A phenylalanine sits at the heart of this site on the KGK family protein from Nostocaceae, in a hydrophobic patch between the target's helices and an exposed strand edge.

The target sequence, possibly one domain of the protein: MKNKCILLDCVDDVVLFEKDTYKISRLRELLIQQFIKKWRQEIRTYKTQLTNDSVGSLFANISAGDESIPFSEVKLNAVKDCQVLKADGRGWQKGKLEIQIFIYPNINERNNLVIEFYPYEPI

The starting minibinder, 67 residues long: MSKKELIKEGKEFVKDLPKDYDGKKAKKFLKALAKYFFPDVDFNDPSAELIEDKGKPKLIFTFKKKN

Co-folded model of the target and the binder:
Amino acid sequence: MKNKCILLDCVDDVVLFEKDTYKISRLRELLIQQFIKKWRQEIRTYKTQLTNDSVGSLFANISAGDESIPFSEVKLNAVKDCQVLKADGRGWQKGKLEIQIFIYPNINERNNLVIEFYPYEPI
Amino acid sequence: MSKKELIKEGKEFVKDLPKDYDGKKAKKFLKALAKYFFPDVDFNDPSAELIEDKGKPKLIFTFKKKN
């Protein structure tokens, strides 16, 4: 049975990573900004500069037999130890933060970021 | 790994993806990808998963640290 998760979507929620503390709204802004920048960053692969690749361009399509099939979604999950202080009076809680980034390279949907917290101890 | 090498290894990863996303070459690329996105975190146990949802392929990366 999975640990109970807590969605971190309140402006007053705070996350601590070892020594760095973030309001959840600031953490969301930093993650989106840096991820999208790195996802789209073009990287030179040829001397003549005729073709630039990016991490995003790698995952536009997959080959399956003789067909080229576009990915509908690319999801990144990053899991990191943290402490969370929710605006509910329970104090600091140790656990794992799961950061989920959803990218839609081949359909017209907005990218999304979900942050969930899995406490080590039952609430 | 340089950014040029990351793209080269990524092209090989995608080429093999339908059949092998769990081998040593895949793990090397996944560690480099984790470091590219999260340079200050040691995600030493990355993985990837290819799934189909309603006939549409989705690619899932998980970056984590093994105890």

That residue is target Phe59, and the binder surrounds it with Phe13, Val14, Phe29, Leu59 and Phe61. The binder's second strand pairs with the target backbone from Ser72 to Val79, while its two helices lean on the helical side of the site. All structures and effects on binding here are computed, reflecting a prediction model's judgment of the interface rather than any measurement. Each step modifies the working design, meaning the best one so far.

## Step 1: P18V/L59N

With P18V/L59N, computed binding drops sharply. Binder Pro18 normally rests on target Ile62 from a loop, and Leu59, in the pairing strand, lies against target Phe59 and Phe71. The variant cannot be placed reliably. A polar amide among aromatic rings is a plausible cause, though either swap could contribute.

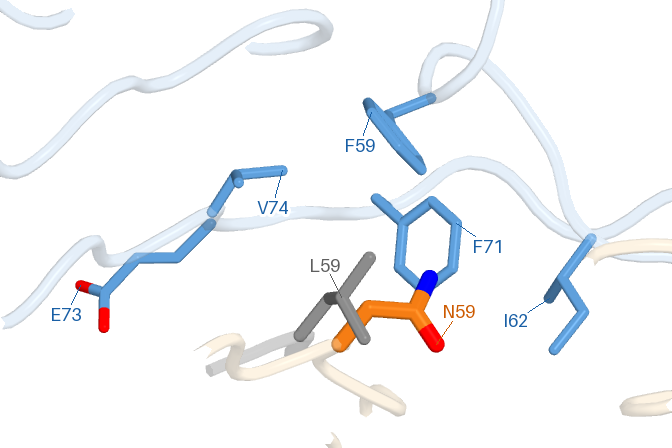
L59N laid onto the earlier pose, with the old side chain gray, the new one orange and target residues, including Phe59 and Phe71, blue. In every panel, a dashed line is a polar contact in that particular model; a bond that most other predictions lack is treated as absent in the text.

## Step 2: K64S

K64S underperforms badly in silico. Binder Lys64, late in the second strand, only grazes target Val79, yet serine leaves the model without a dependable complex. The contacts don't explain so large a loss.

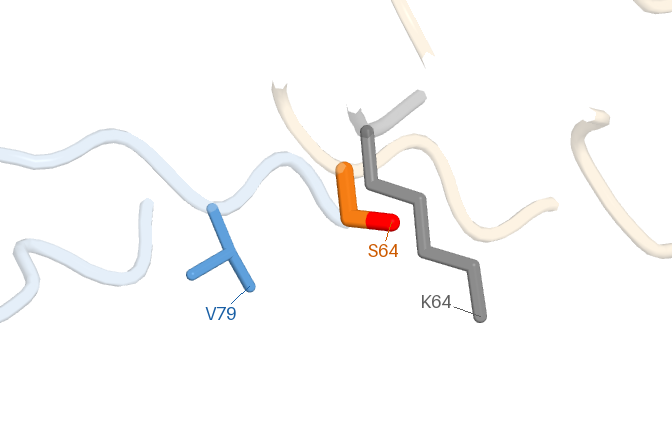
K64S beside target Val79.

## Step 3: V14L/P57L

V14L/P57L leaves computed binding about level. In the binder's first helix, the longer Leu14 reaches target Leu58 and Phe71 as well as Phe59. Leu57 keeps proline's packing against target Ile69 and Phe71 and its backbone pairing with Ser72. Meanwhile binder Phe13 leaves target Phe59 and binder Leu50 leaves target Ile62, so gains and losses may cancel. Neither swap is kept.

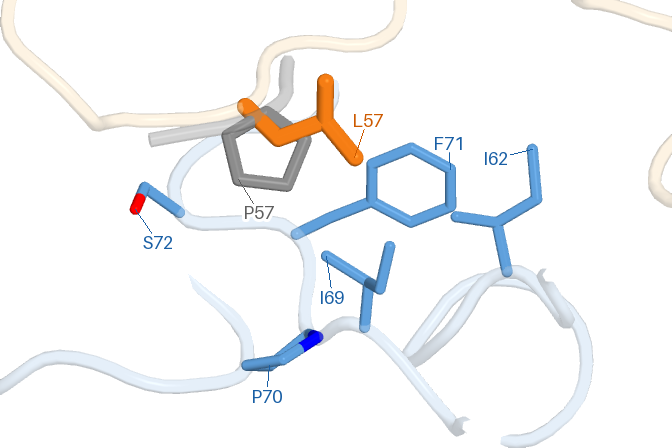
P57L near target Ile69, Phe71 and Ser72.

## Step 4: L59D

The L59D variant is predicted to bind far more weakly. Leucine fits against target Phe59 and Phe71 while its backbone bonds to Glu73 and Lys75; aspartate yields no trustworthy pose. Stripping water from a carboxylate to bury it among those rings is probably too costly.

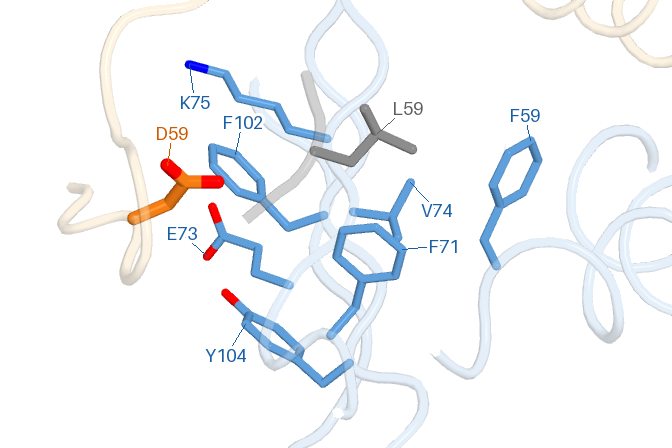
L59D overlaid on the earlier pose, among target Phe59, Phe71, Glu73 and Lys75.

## Step 5: F37L/P57A

The modelled interaction gets much weaker with F37L/P57A, and the docking becomes uncertain. Phe37, on the binder's second helix, ordinarily nestles among target Phe35, Lys38, Trp39, Val55 and Leu76, while binder Pro57 touches target Ile69 and Phe71. Leucine may underfill the phenylalanine's pocket, but this pair can't separate the two effects.

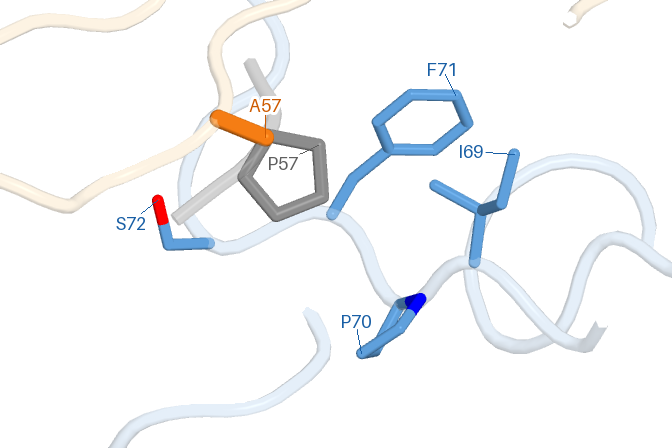
P57A with target Ile69, Pro70, Phe71 and Ser72.

## Step 6: L59Y

L59Y sends computed binding steeply down. No credible complex forms once tyrosine replaces the leucine facing target Phe59 and Phe71. Aromatic neighbors don't guarantee room for another ring, and with the backbone held by strand pairing, the extra bulk and hydroxyl likely have nowhere to go.

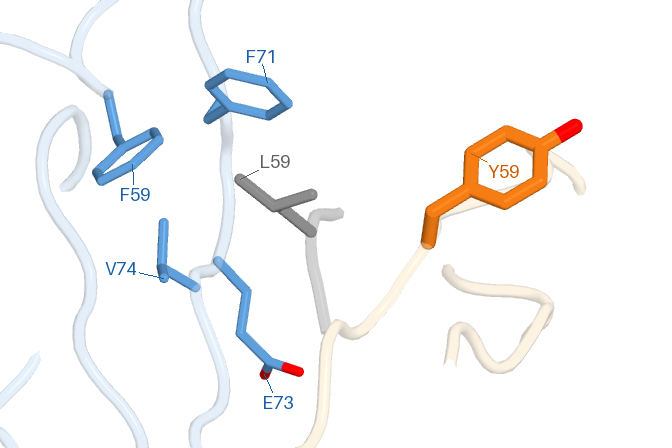
L59Y superimposed on the earlier pose, by target Phe59 and Phe71.

## Step 7: V41D/T62N

V41D/T62N outperforms the starting sequence in silico and becomes the working design. In a binder loop, Val41 simply leans on target Lys80, whereas aspartate keeps that contact and adds a salt bridge. On the pairing strand, Asn62 hydrogen-bonds to target Asn77, which threonine only touched. Binder Lys4 also meets target Thr45, and binder Phe43 meets Lys80. Both swaps give a polar target side chain a complementary partner, which probably helps, though the credit can't be divided.

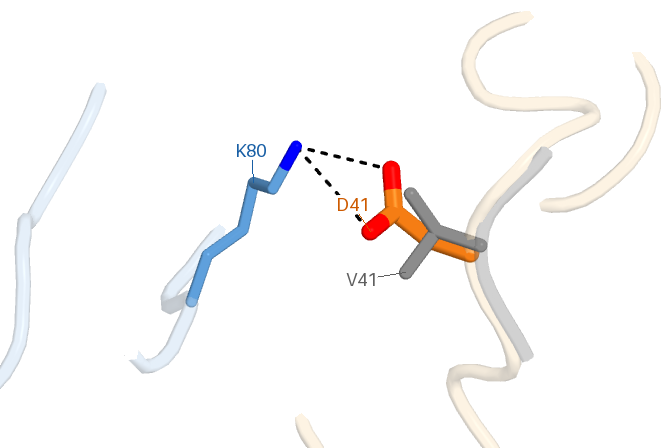
V41D next to target Lys80.

## Step 8: D41N/K58E

Predicted binding is much weaker after D41N/K58E. Binder Asn41 hydrogen-bonds to target Lys80 but gives up the salt bridge. In the strand, Lys58 lay alongside target Glu73, so glutamate there brings negative charges together. The binder's first helix sheds contacts too. Poorer electrostatics at either swapped position could account for the result.

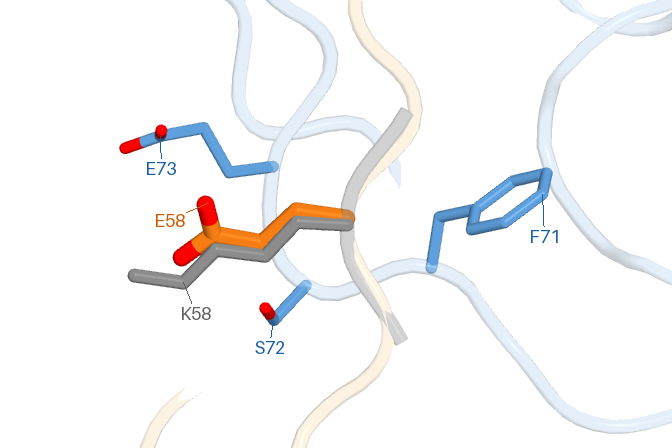
K58E with target Phe71, Ser72 and Glu73.

## Step 9: F43N/L50Y

F43N/L50Y underperforms the working design in silico. The binder's loop residue Phe43 rests against target Lys80, while asparagine finds no lasting partner. In the first strand, Tyr50 retains leucine's contact with target Phe71 but loses Ile62. Nearby packing reshuffles, with binder Phe29 moving from target Phe59 to Leu58. Less nonpolar coverage is one reasonable reading.

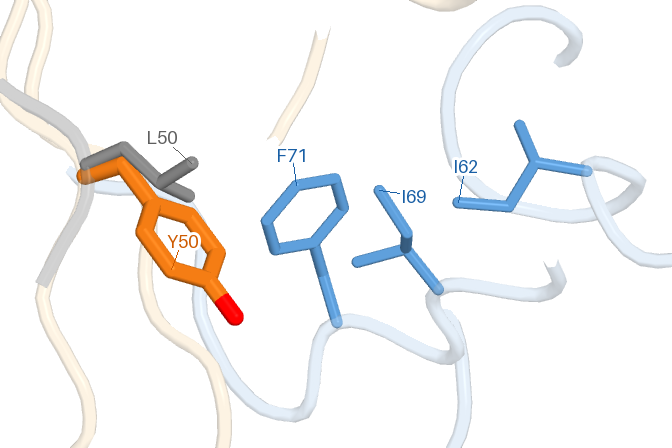
L50Y near target Ile62, Ile69 and Phe71.

## Step 10: F38L

Computed binding falls a long way with F38L. Binder Phe38 sits in the loop after the second helix, against target Ala78, and with leucine the model no longer settles on a pose. Since both residues are hydrophobic, the ring's size or flat shape seems to matter, perhaps also for supporting the loop.

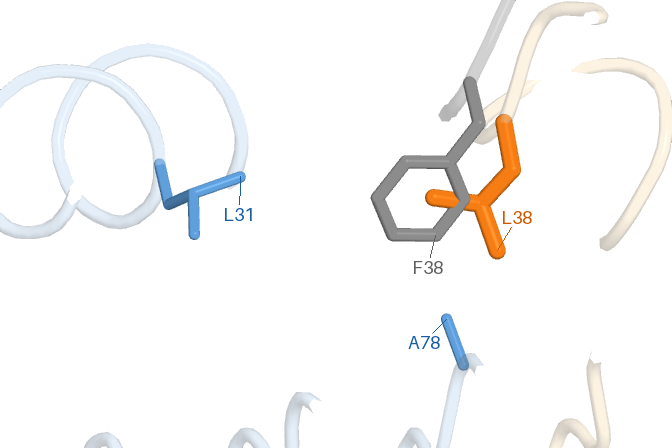
F38L placed on the earlier pose, with target Leu31 and Ala78.

## Step 11: K35H/N62T

K35H/N62T greatly weakens the modelled interaction. Binder position 35, in the second helix, has no consistent target contact with either side chain. Restoring Thr62 reduces the hydrogen bond with target Asn77 to a glancing touch, and the first helix loses its hold on target Thr45, Asp53 and Ser54. This fits a useful role for Asn62, although histidine could be acting indirectly.

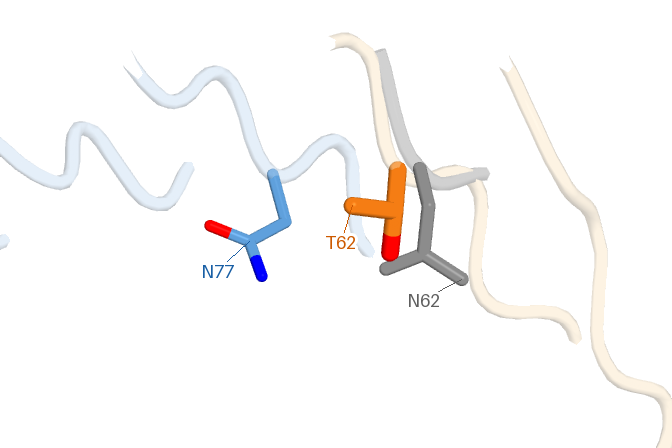
N62T opposite target Asn77.

## Step 12: L59W

With L59W, the design is expected to bind far more weakly. Leucine's seat against target Phe59 and Phe71 gives way to an unresolved docking. Tryptophan is largely nonpolar, so hydrophobicity alone appears insufficient here; as with tyrosine, the likely trouble is bulk.

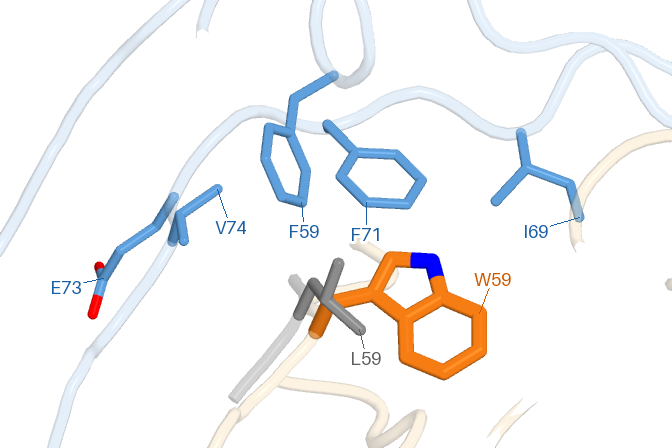
L59W among target Phe59, Ile69, Phe71 and Val74.

## Step 13: I60E/F63T

I60E/F63T underperforms by a wide margin in silico. Binder Ile60 originally lies along target Lys75, and Phe63 covers target Leu76 and Ala78 while its backbone pairs with Asn77 and Val79. The binder now shifts, and neither new residue holds a contact, so no salt bridge to Lys75 appears. Nonpolar side chains may be what keeps this stretch of strand seated.

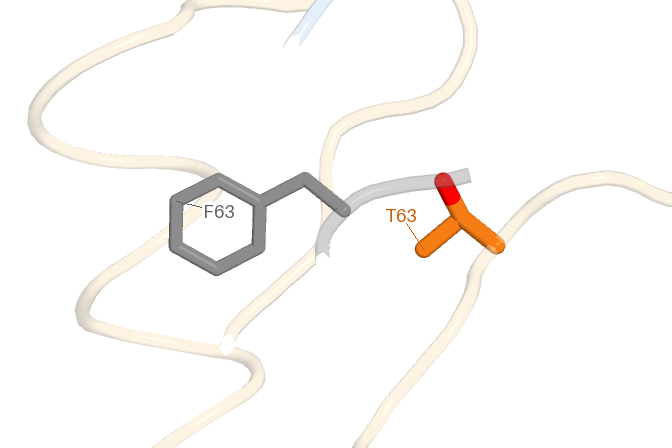
F63T with the old binder laid onto the new pose, where no target residue is near enough to draw.

## Step 14: P18M/F29I

Computed binding goes down with P18M/F29I. Binder Pro18 touched target Ile62, and Phe29 reached from the second helix to target Phe59; neither replacement stays in touch with the target. Isoleucine may be too short, and methionine may loosen a loop that proline stiffened. Some first-helix contacts also disappear.

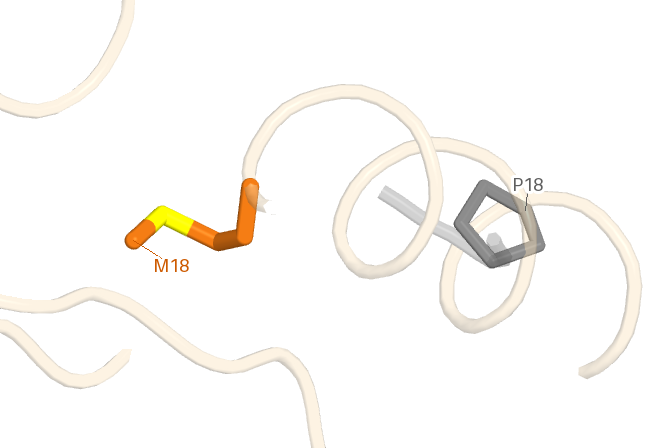
P18M with the old binder overlaid on the new pose and no target residue within drawing range.

## Step 15: P57A

P57A alone is predicted to bind more tightly, and it joins the working design. Binder Ala57 keeps the contact with target Phe71 and the bonds to Ser72, lets go of Ile69, and adds a backbone hydrogen bond to target Pro70. Proline has no backbone NH to donate, so alanine plausibly helps by extending the strand pairing. Leucine also has an NH, but showed no such bond alongside V14L in step 3. In hindsight, F37L looks like the main problem in step 5, though the background differed.

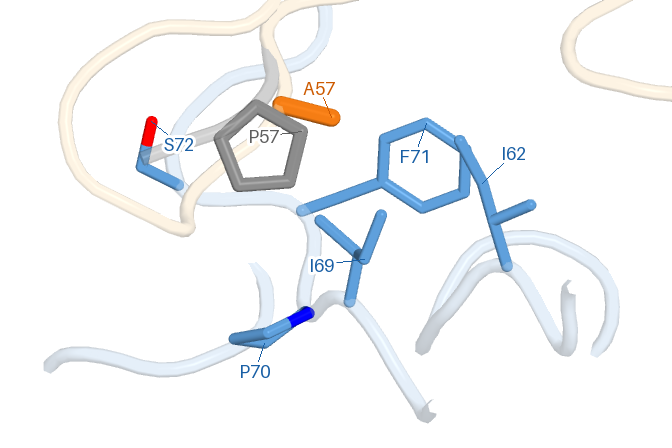
P57A alongside target Pro70, Phe71 and Ser72.

## Step 16: P18V

The modelled interaction becomes far weaker with P18V. By now binder Pro18 only brushes target Ile62, and valine makes no stable contact. That small difference hardly explains the drop. Contacts change as far away as binder Lys3, Lys4 and Ile7, suggesting that proline shapes the loop and helps position the first helix.

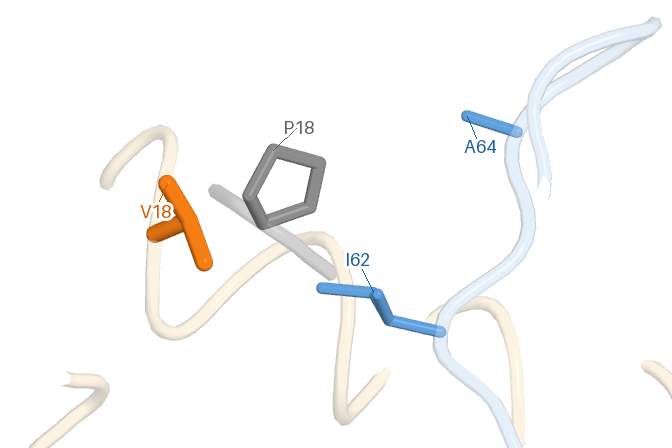
P18V near target Ile62 and Ala64.

## Step 17: E52L

E52L makes no real difference to computed binding and is not retained. From the binder's first strand, glutamate and leucine alike just skim target Ile69. Binder Pro18 gains packing while Lys4, Lys8 and Phe29 lose some. Position 52 seems too peripheral for added hydrophobicity to pay.

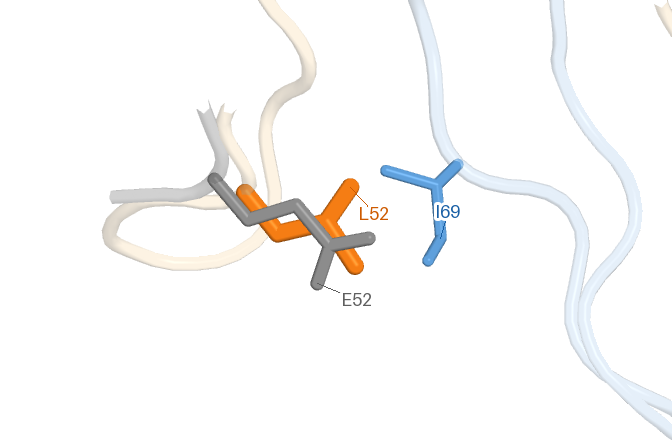
E52L beside target Ile69.

## Step 18: A57I/L59A

A57I/L59A is predicted to bind more weakly. Binder Ile57 preserves the pairing with target Pro70 and Ser72 and picks up Ile69. Ala59 keeps its backbone bonds and its contact with target Phe71, but no longer reaches Phe59. An underfilled pocket is the likely cost, though isoleucine may share the blame. Unlike the polar or bulky replacements for Leu59, this variant still has a defined pose.

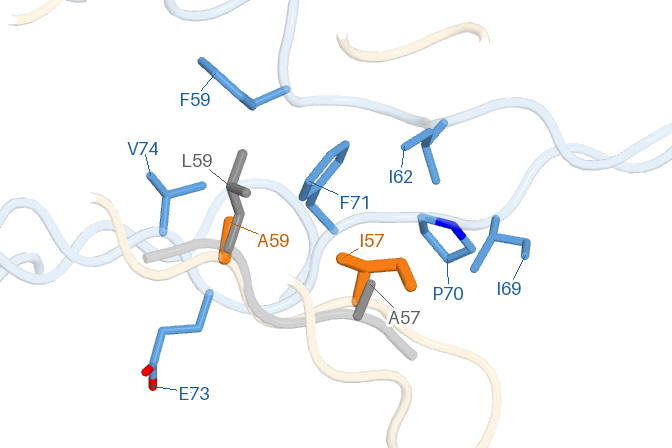
A57I/L59A facing target Phe59, Ile69, Pro70 and Phe71.

## Step 19: F38I/D41P

F38I/D41P lowers computed binding. Binder Phe38 covered target Leu76 and Ala78, whereas isoleucine only grazes target Gln34 and Lys38. Pro41 loses the salt bridge to target Lys80, and binder Asp40 takes it over. That substitute apparently can't make up for the lost ring packing or an altered loop.

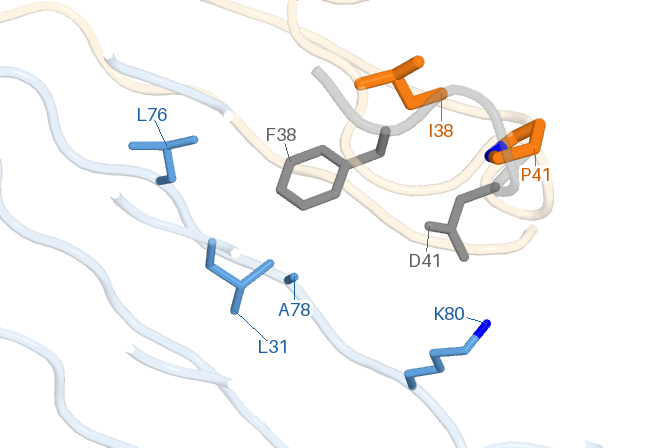
F38I/D41P with target Leu76, Ala78 and Lys80.

## The resulting design

The best design is the one from step 15, carrying V41D/P57A/T62N: MSKKELIKEGKEFVKDLPKDYDGKKAKKFLKALAKYFFPDDDFNDPSAELIEDKGKAKLIFNFKKKN

It far outperforms the start in silico, and its interface is predicted with confidence.

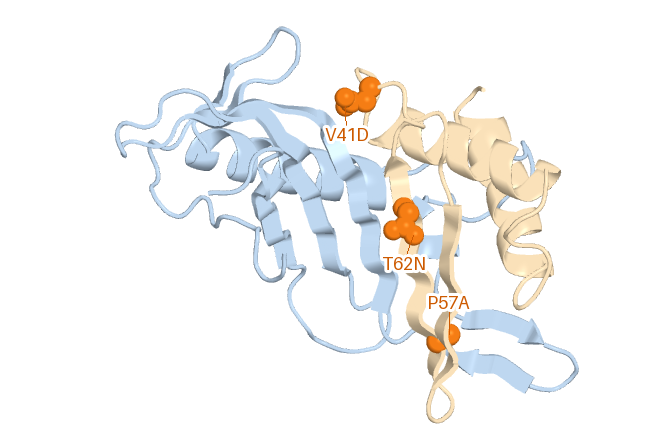
The final complex, with the target pale blue, the binder pale orange and the side chains that differ from the start as orange spheres.

The predictions favor a binder strand that pairs with the target from Pro70 to Val79. On the binder, that means alanine at 57 with its free backbone NH, a medium-sized nonpolar leucine at 59 against target Phe59 and Phe71, and hydrophobic support from Ile60, Phe61 and Phe63. Beside the strand, they favor binder Phe38 over target Leu76 and Ala78, and proline in the loop at 18. Paired swaps suggest keeping the binder's rings at 29, 37 and 43 too.

At the polar edge, the preferred combination is binder Asp41 facing target Lys80 and binder Asn62 facing target Asn77. The binder's Ile7, Lys11 and Tyr36 add packing, a salt bridge and hydrogen bonds on the helical side, although they, like Phe61, are never varied.

The models argue most clearly against polar, charged or bulky residues at binder position 59, and against trading Phe38, Pro18 or Lys64 for the residues tried, however modest their contacts look. Shrinking Leu59, or putting an acid at binder position 58 beside target Glu73, is probably best avoided as well.